# A Helical Minibinder Against a Peptidase C51 Domain Protein

The target is a bacterial peptidase C51 domain-containing protein. Its binding site is mostly helical, with a hydrophobic patch at one end, a mixed polar and nonpolar middle, and a loop and an arginine-bearing strand at the other end.

Target sequence: MRYYSGGSLFSGLFGNQQIVSVAMGQLGNSGGQKFWSWYGFESRVEWCACFASWCAEQSGMVASGQVLKFSSCAVGASWFQGQGRWKGKGYTPSAGDFIFFDWNKDGQVDHVGIVVNVANGRVNTIEGNTSNMVARRSYQFGGIVIVGYGYI

The binder has 70 residues and meets the site with two helices.

Starting binder sequence: QFTKEDKKEMRSIARLMFSILRDFLRNEGDRILSLPDEEITDEDRQDIQDFLQSFGQFAQDFLEILKLAQ

Predicted complex (target, then binder):
Amino acid sequence: MRYYSGGSLFSGLFGNQQIVSVAMGQLGNSGGQKFWSWYGFESRVEWCACFASWCAEQSGMVASGQVLKFSSCAVGASWFQGQGRWKGKGYTPSAGDFIFFDWNKDGQVDHVGIVVNVANGRVNTIEGNTSNMVARRSYQFGGIVIVGYGYI
Amino acid sequence: QFTKEDKKEMRSIARLMFSILRDFLRNEGDRILSLPDEEITDEDRQDIQDFLQSFGQFAQDFLEILKLAQ
Repeated sequence: MRYYSGGSLFSGLFGNQQIVSVAMGQLGNSGGQKFWSWYGFESRVEWCACFASWCAEQSGMVASGQVLKFSSCAVGASWFQGQGRWKGKGYTPSAGDFIFFDWNKDGQVDHVGIVVNVANGRVNTIEGNTSNMVARRSYQFGGIVIVGYGYI
Repeated sequence: QFTKEDKKEMRSIARLMFSILRDFLRNEGDRILSLPDEEITDEDRQDIQDFLQSFGQFAQDFLEILKLAQ
């Protein structure tokens, strides 16, 4: 097996902070229309995955194949798992990692966000479709609603 | 030292950086700047701080790439 380091001068240098900065630029967006309509929906859907995908696309990660474009949180989580890039809730995530949740406690991932940092025992995120907005959230590290992380 | 493709990518990154800043100002910055100081919440201040930290790191990373060309 060989490591390939293909690409431009920019390969690998922006992934973590670029996507976080893209997401932070969207703070305060209400309704998420730019994200779910960009994805191709004709009317509002649950748009957390559309938002996360939009951020990855703006960062060049979809075009490079580093991140899947997904509108379903379960599809996104399964994709990271299939890539061998999945970690459980005991993992300390890095900025830019995708965080996946099961709010309904039905064993199915139902929400996704982007990790900003981990501080004071808390995982801090930026998320779409939280109270129908783009907003920062904070969760106890290893907390019950966290399923895992897709790392970038 | 930069190829034509590299220069095109650098221009694209610069445009993205400007769009990030413009979006933040439209969504949050203009609102916060219009508030009296006593109405600015700790959450508002944290939003600004977190935005500036992420944007500043992105800008610094870009600056380092530009130095590689010189």

Nothing here is measured in a laboratory: all structures are computed, and each effect is judged from the predicted interface.

Each trial mutates the parent, meaning the best binder so far. Target residues are labelled as such, and all others are the binder's.

## Helix 2 at target Phe14

Trial 1 makes F58I and F62V. Both phenylalanines rest against target Phe14, and Phe58 also meets target Gln18. Introduce these mutations and the result is a steep decline in predicted binding. No reliable bound arrangement emerges. The smaller, branched side chains probably cannot cover the target's ring as the aromatic pair does.

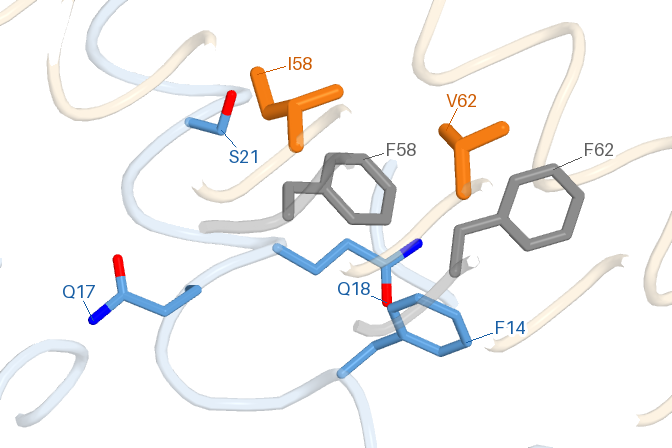
F58I and F62V laid onto the parent's pose, with old side chains gray, new ones orange, and target Phe14, Gln17, Gln18 and Ser21 blue. Here and below, any dashes link polar atoms that lie close in one sampled model; the text follows the consensus of the predictions, so the two can differ.

Trial 2 pairs F2V, at a loop position with no lasting target contact, with F58S, which removes the ring beside target Phe14 and Gln18. The predicted verdict on binding: much worsened. The binder cannot be placed with confidence. Serine plausibly leaves a polar gap in the interface, although F2V is not tested separately.

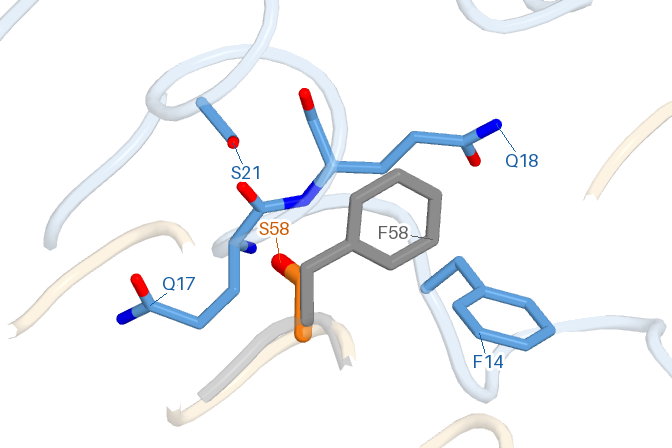
F58S laid onto the parent's pose, near target Phe14, Gln17, Gln18 and Ser21.

## Helix 1 and the middle of the site

Trial 3 combines F2V, E9H, M10I and I20H. Phe2 has no stable partner, Glu9 hydrogen-bonds to target Ser8, Glu9 and Met10 touch target Phe10, and Ile20 lies against target Ser21 and Val22. With the parent as the baseline, the set sharply lowers predicted affinity. The complex is left uncertain. A polar ring may fit poorly in place of Ile20, but any of the mutations could contribute.

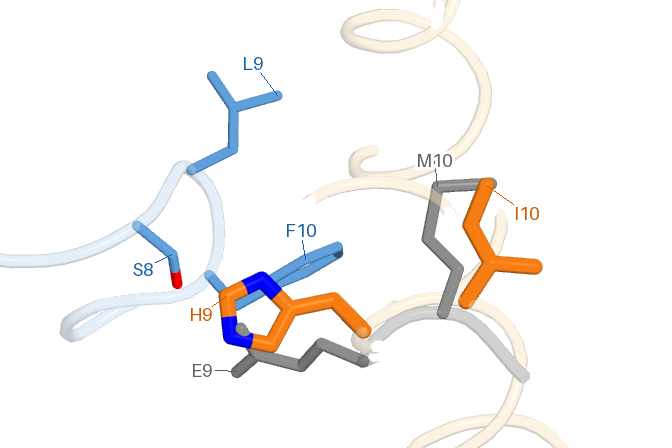
E9H and M10I overlaid on the parent's pose, beside target Ser8, Leu9 and Phe10.

Trial 4 makes I20R and N27Y. Ile20 covers target Ser21 and Val22, while Asn27 hydrogen-bonds to the backbone of target Gly25. If these mutations are made, the binder is expected to bind far worse. No dependable geometry results. Arginine may bury a charge against the target's valine, and tyrosine is probably too long to reproduce asparagine's bond.

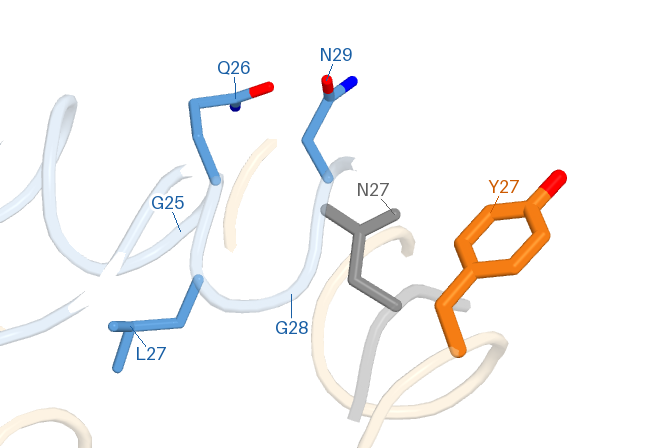
N27Y overlaid on the parent's pose, along target Gly25 through Asn29.

Trial 5 joins I20Y, again over target Ser21 and Val22, with D50E, which lengthens a side chain salt-bridged to target Arg136. Modelling suggests that the binder loses much of its affinity. Its placement becomes unclear. Since glutamate keeps the charge, suspicion falls on the bulky tyrosine, though a salt bridge also depends on reach.

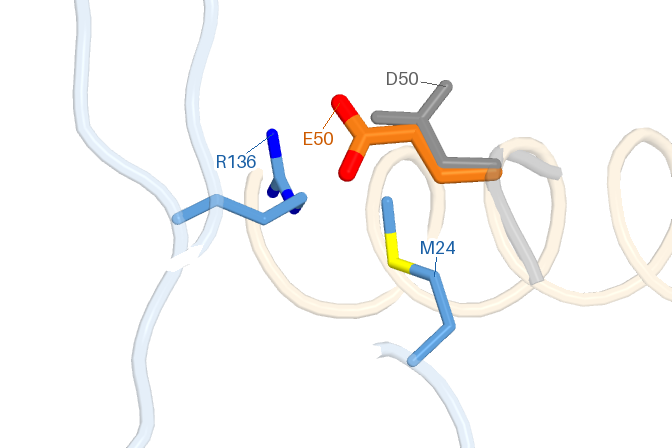
D50E laid onto the parent's pose, near target Met24 and Arg136.

Trial 6 makes E43D and F58G. Glu43 only grazes target Arg136, whereas Phe58 presses on target Phe14 and Gln18. In the presence of these mutations, modelled binding appears greatly diminished. There is no trustworthy complex to inspect. Glycine is the likelier cause, as it both removes the ring and tends to destabilize helices.

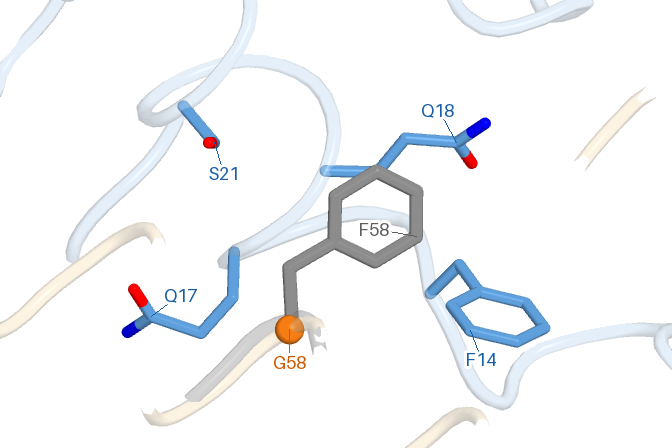
F58G laid onto the parent's pose, facing target Phe14, Gln17, Gln18 and Ser21.

## Position 54 over target Val20 and Ser21

Trial 7 combines R11E, I13T and S54V. Arg11 has no consistent target contact, Ile13 touches target Phe10 and Phe14, and Ser54 sits on target Val20 and Ser21. Introduce these mutations and the result is an improvement in predicted binding, so all three enter the parent. Val54 keeps serine's neighbours and adds a backbone hydrogen bond with target Ser21, while Glu11 and Thr13 make no stable contact. A better nonpolar match to target Val20 is a reasonable explanation, though S54V is not isolated.

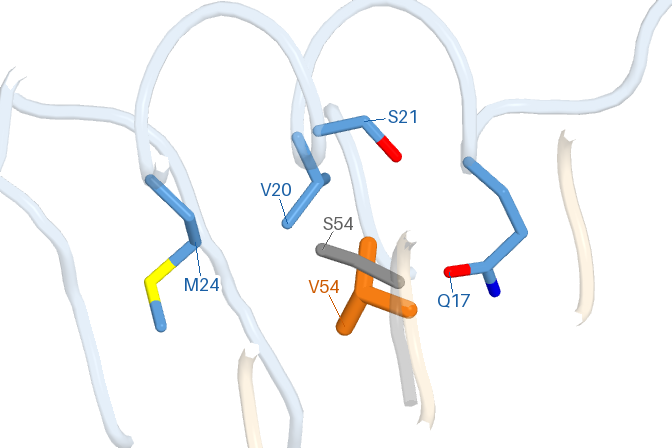
S54V among target Gln17, Val20, Ser21 and Met24.

Trial 8 makes D6E, V54S and L68K. In this parent, Asp6 touches target Leu9, Val54 covers target Val20 and Ser21, and Leu68 brushes target Arg2. The predicted verdict on binding: much worsened. Glu6 still meets target Leu9, Lys68 finds no lasting partner, and Ser54 keeps its neighbours but loses the backbone hydrogen bond. This supports a preference for valine at 54 without proving it.

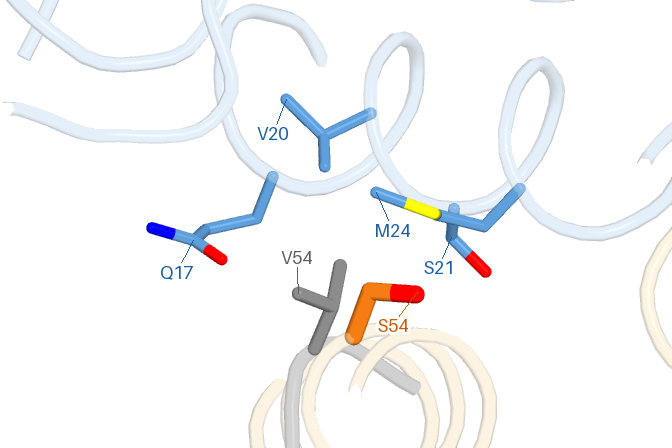
V54S beside target Gln17, Val20, Ser21 and Met24.

Trial 9 combines F24K, V54A and I65W. Phe24 lies on target Gly25, with their backbones hydrogen-bonded. Val54 meets target Val20 and Ser21, and Ile65 meets target Phe10, Leu13 and Phe14. Relative to the parent, the set greatly lowers predicted affinity. Lys24 keeps the old contacts and adds a bond to the backbone of target Met24. Ala54 retains its backbone bond to target Ser21, but neither it nor Phe58 now packs against that residue, and Trp65 reaches only target Phe10. Poorer packing may outweigh the contacts gained here and elsewhere.

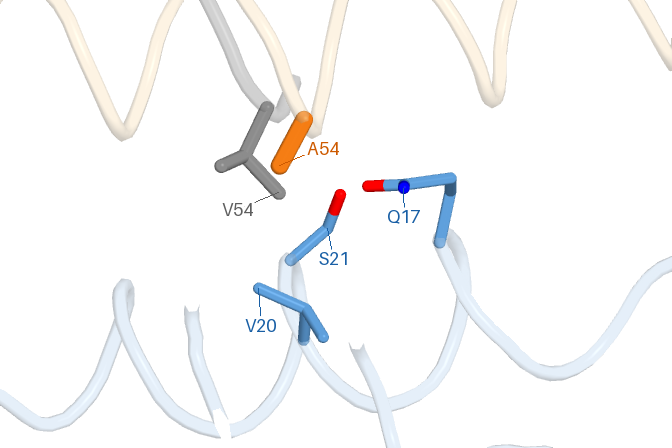
V54A beside target Gln17, Val20 and Ser21.

## The target's Phe10 patch and Leu27 loop

Trial 10 makes M10I, S12A, I65A and A69L. Of the old residues, only Ile65 consistently engages the site in this parent, at target Phe10, Leu13 and Phe14. If these mutations are made, the binder is expected to bind better, and all four are carried forward. Ala65 keeps the same partners, Ile10 and Leu69 both reach target Phe10, and Leu68 gains target Leu13. Ala12 stays out of contact. A small residue at 65 may let the surrounding hydrophobic side chains close around the patch.

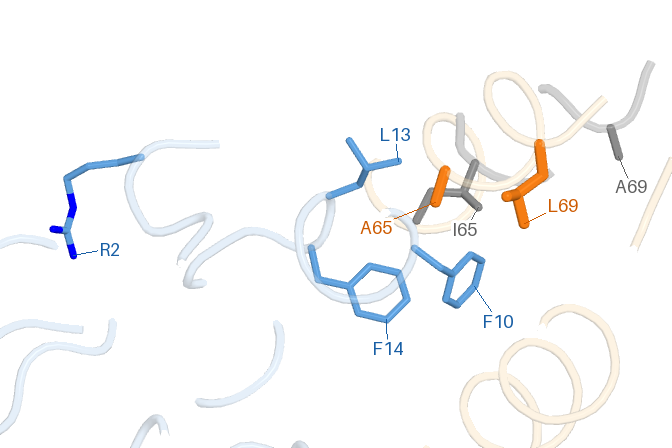
I65A and A69L with target Arg2, Phe10, Leu13 and Phe14.

Trial 11 combines E28T, D61S and L66V. Glu28 lies against target Leu27 and Gly28, Asp61 touches target Phe14 and hydrogen-bonds to the backbone of target Gly15, and Leu66 skims target Phe10. Modelling suggests that the binder retains about the same affinity, so the parent stays. Thr28 bonds to the backbone of target Leu27, Ser61 keeps the packing but not the bond, and Val66 remains marginal. With other contacts also coming and going, gains and losses may cancel.

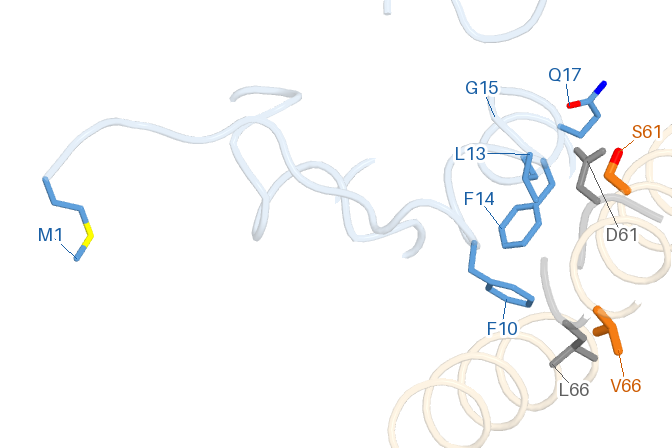
D61S and L66V near target Phe10, Leu13, Phe14 and Gly15.

Trial 12 makes only E28T and L66V, replacing the glutamate on the target's loop and the leucine at the edge of target Phe10. In their presence, modelled binding appears enhanced, and both join the parent. Thr28 hydrogen-bonds to the backbone of target Leu27, Val66 settles against target Phe10, and Asn27 gains target Gln26, although Leu68 leaves target Leu13. Either mutation could supply the benefit. Comparison with trial 11 does isolate position 61, where aspartate is favored over serine.

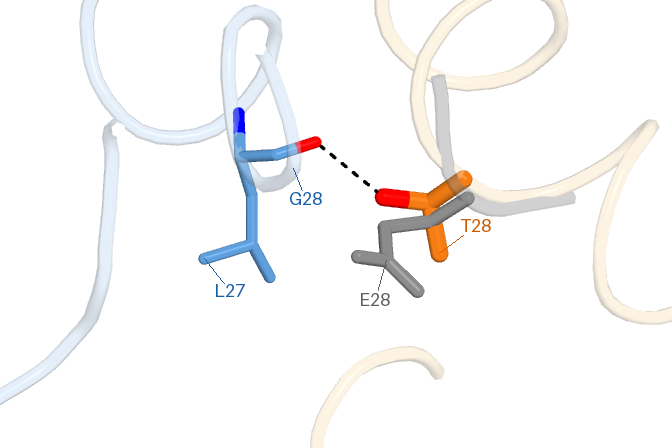
E28T beside target Leu27 and Gly28.

## Leu16 and the central face of helix 2

Trial 13 makes T13H and L16S. Thr13 now touches target Phe14, and Leu16 spans target Gln18, Val22 and Gln58. Introduce this pair and the result is a large decline in predicted binding. His13 reaches target Phe10 and Phe14, and some contacts form elsewhere, but Ser16 offers only a hydrogen bond to target Gln18. That bond probably cannot repay the loss of leucine's nonpolar surface.

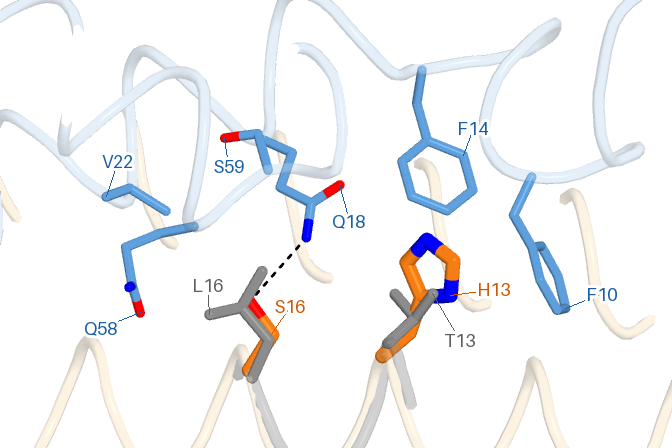
L16S and T13H with target Phe10, Phe14, Gln18, Val22 and Gln58.

Trial 14 combines L16Q, D23P, D47E and V66M. Leu16 covers target Gln18, Val22 and Gln58, and Val66 touches target Phe10. Asp23 hydrogen-bonds to target Gln26 and pairs with target Lys34, while Asp47 meets target Leu27 and pairs with target Arg136. Against the parent, the set sharply lowers predicted affinity. No convincing complex forms. Proline removes a charge and may distort helix 1, but the causes cannot be separated.

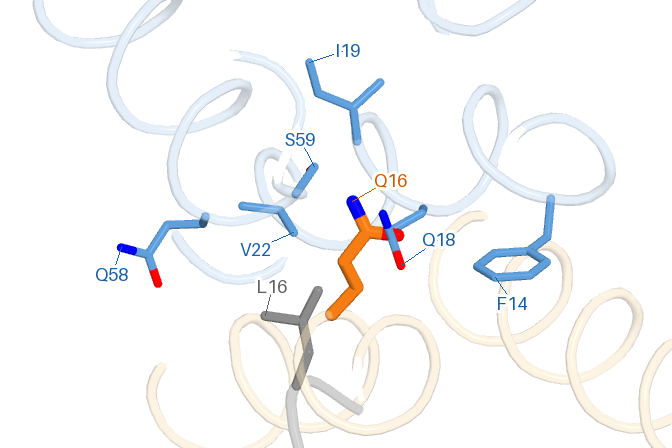
L16Q overlaid on the parent's pose, near target Gln18, Val22 and Gln58.

Trial 15 makes I20L, E43R, D50T and F58I. Ile20 lies on target Ser21 and Val22, Glu43 grazes target Arg136, and Asp50 forms a salt bridge with that arginine. Phe58 spans target Phe14, Gln17, Gln18 and Ser21. If these mutations are made, the binder is expected to bind far worse. Its position is unresolved. Both the missing ring and the more positive surface facing the arginine are plausible causes.

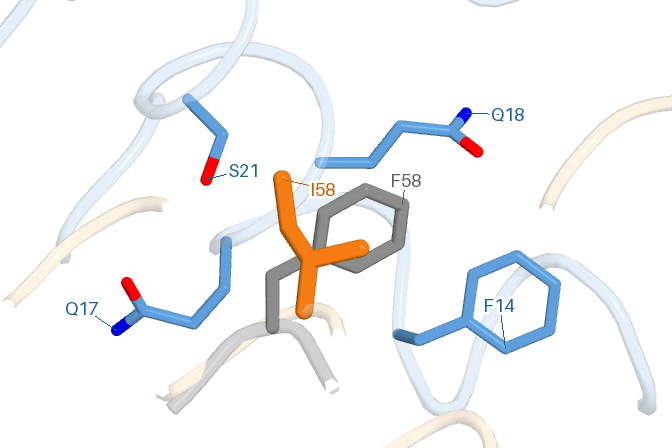
F58I overlaid on the parent's pose, among target Phe14, Gln17, Gln18 and Ser21.

Trial 16 pairs N27S with F51W. Asn27 bonds to the backbone of target Gly25 and touches target Gln26, and Phe51 rests on target Met24. Modelling suggests that the binder loses much of its affinity. Ser27 keeps the bond but not the packing, and Trp51 still meets the methionine. Farther away, Leu16 leaves target Val22 and Gln58, and Asp23 loses its salt bridge to target Lys34. The larger ring may shift the whole binder.

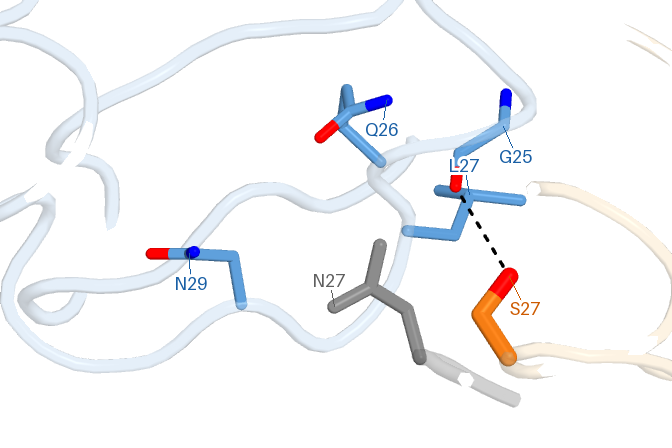
N27S near target Gly25, Gln26, Leu27 and Asn29.

Trial 17 combines V54L, F62M and L69I. Val54 sits on target Val20 and Ser21, Phe62 on target Phe10 and Phe14, and Leu69 on target Phe10. With these mutations present, modelled binding appears greatly diminished. Leu54 trades target Ser21 for target Met24, Met62 loses target Phe14, and Ile69 moves to target Leu9. Gln57 and Phe58 also release target Gln17. All three replacements are hydrophobic, so shape is the likely issue.

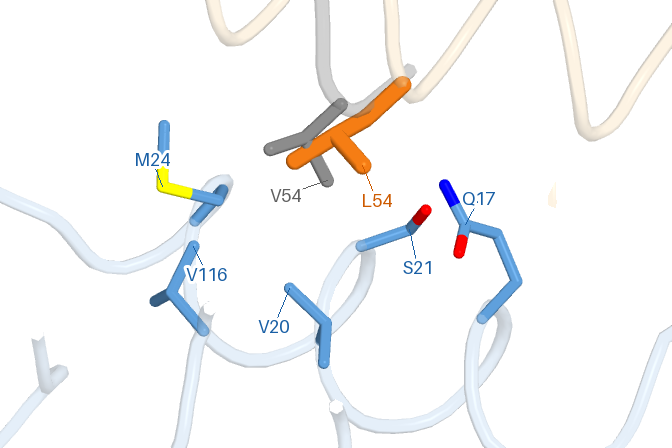
V54L among target Gln17, Val20, Ser21, Met24 and Val116.

Trial 18 makes L16I, Q46M, F51H and A65S. Leu16 contacts target Gln18, Val22 and Gln58, and Gln46 brushes target Arg136. Phe51 covers target Met24, and Ala65 faces target Phe10, Leu13 and Phe14. Introduce this set and the result is a steep decline in predicted binding. No bound arrangement is reliable. Histidine and serine bring polar groups against nonpolar surfaces, which may account for part of the loss.

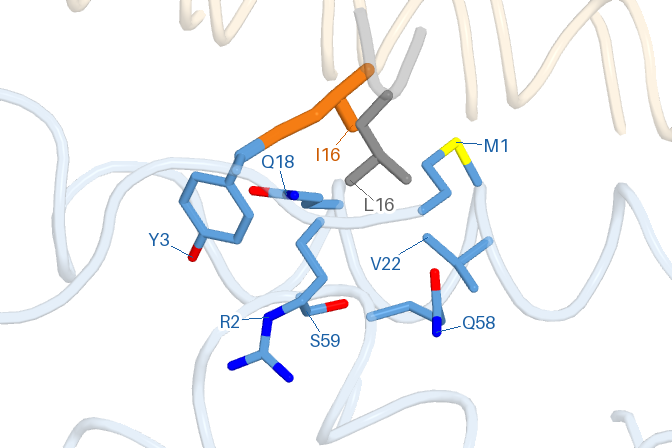
L16I laid onto the parent's pose, near target Gln18, Val22 and Gln58.

## The whole interface

The best design is that of trial 12, which is predicted to bind far better than the start and has a confidently modelled interface. It carries M10I, R11E, S12A, I13T, E28T, S54V, I65A, L66V and A69L.

Final binder sequence: QFTKEDKKEIEATARLMFSILRDFLRNTGDRILSLPDEEITDEDRQDIQDFLQVFGQFAQDFLEAVKLLQ

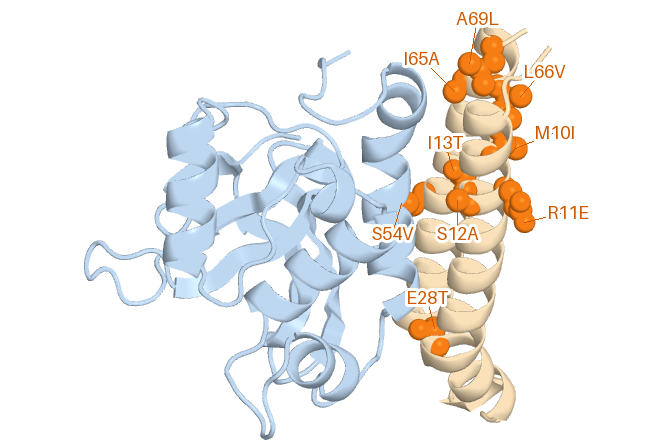
The final complex, with the target pale blue, the binder pale orange, and side chains that differ from the start as orange spheres.

The predictions favor a closely fitted hydrophobic face, although grouped mutations leave most individual preferences as inferences. Aromatic Phe58 and Phe62 cover target Phe14. Aliphatic Ile10, Val66 and Leu69 surround target Phe10, alongside a small Ala65. In the middle, Leu16 and Ile20 cover target Val22, Phe51 meets target Met24, and a valine at 54 fits target Val20 and Ser21.

Toward the other end, the predictions favor short polar side chains. Asn27 and Thr28 hydrogen-bond to the target's backbone, Asp23 pairs with target Lys34, and Asp47 and Asp50 pair with target Arg136. Beside the hydrophobic patch, aspartate is preferred to serine at 61.

The predictions argue against removing the rings at 58 and 62, placing polar or charged groups at 16, 20 or 51, and putting glycine or proline within the contact helices. Even hydrophobic exchanges at 51 and 54 appear in much poorer designs, so the favored binder matches this target in side-chain size and shape as well as in chemistry.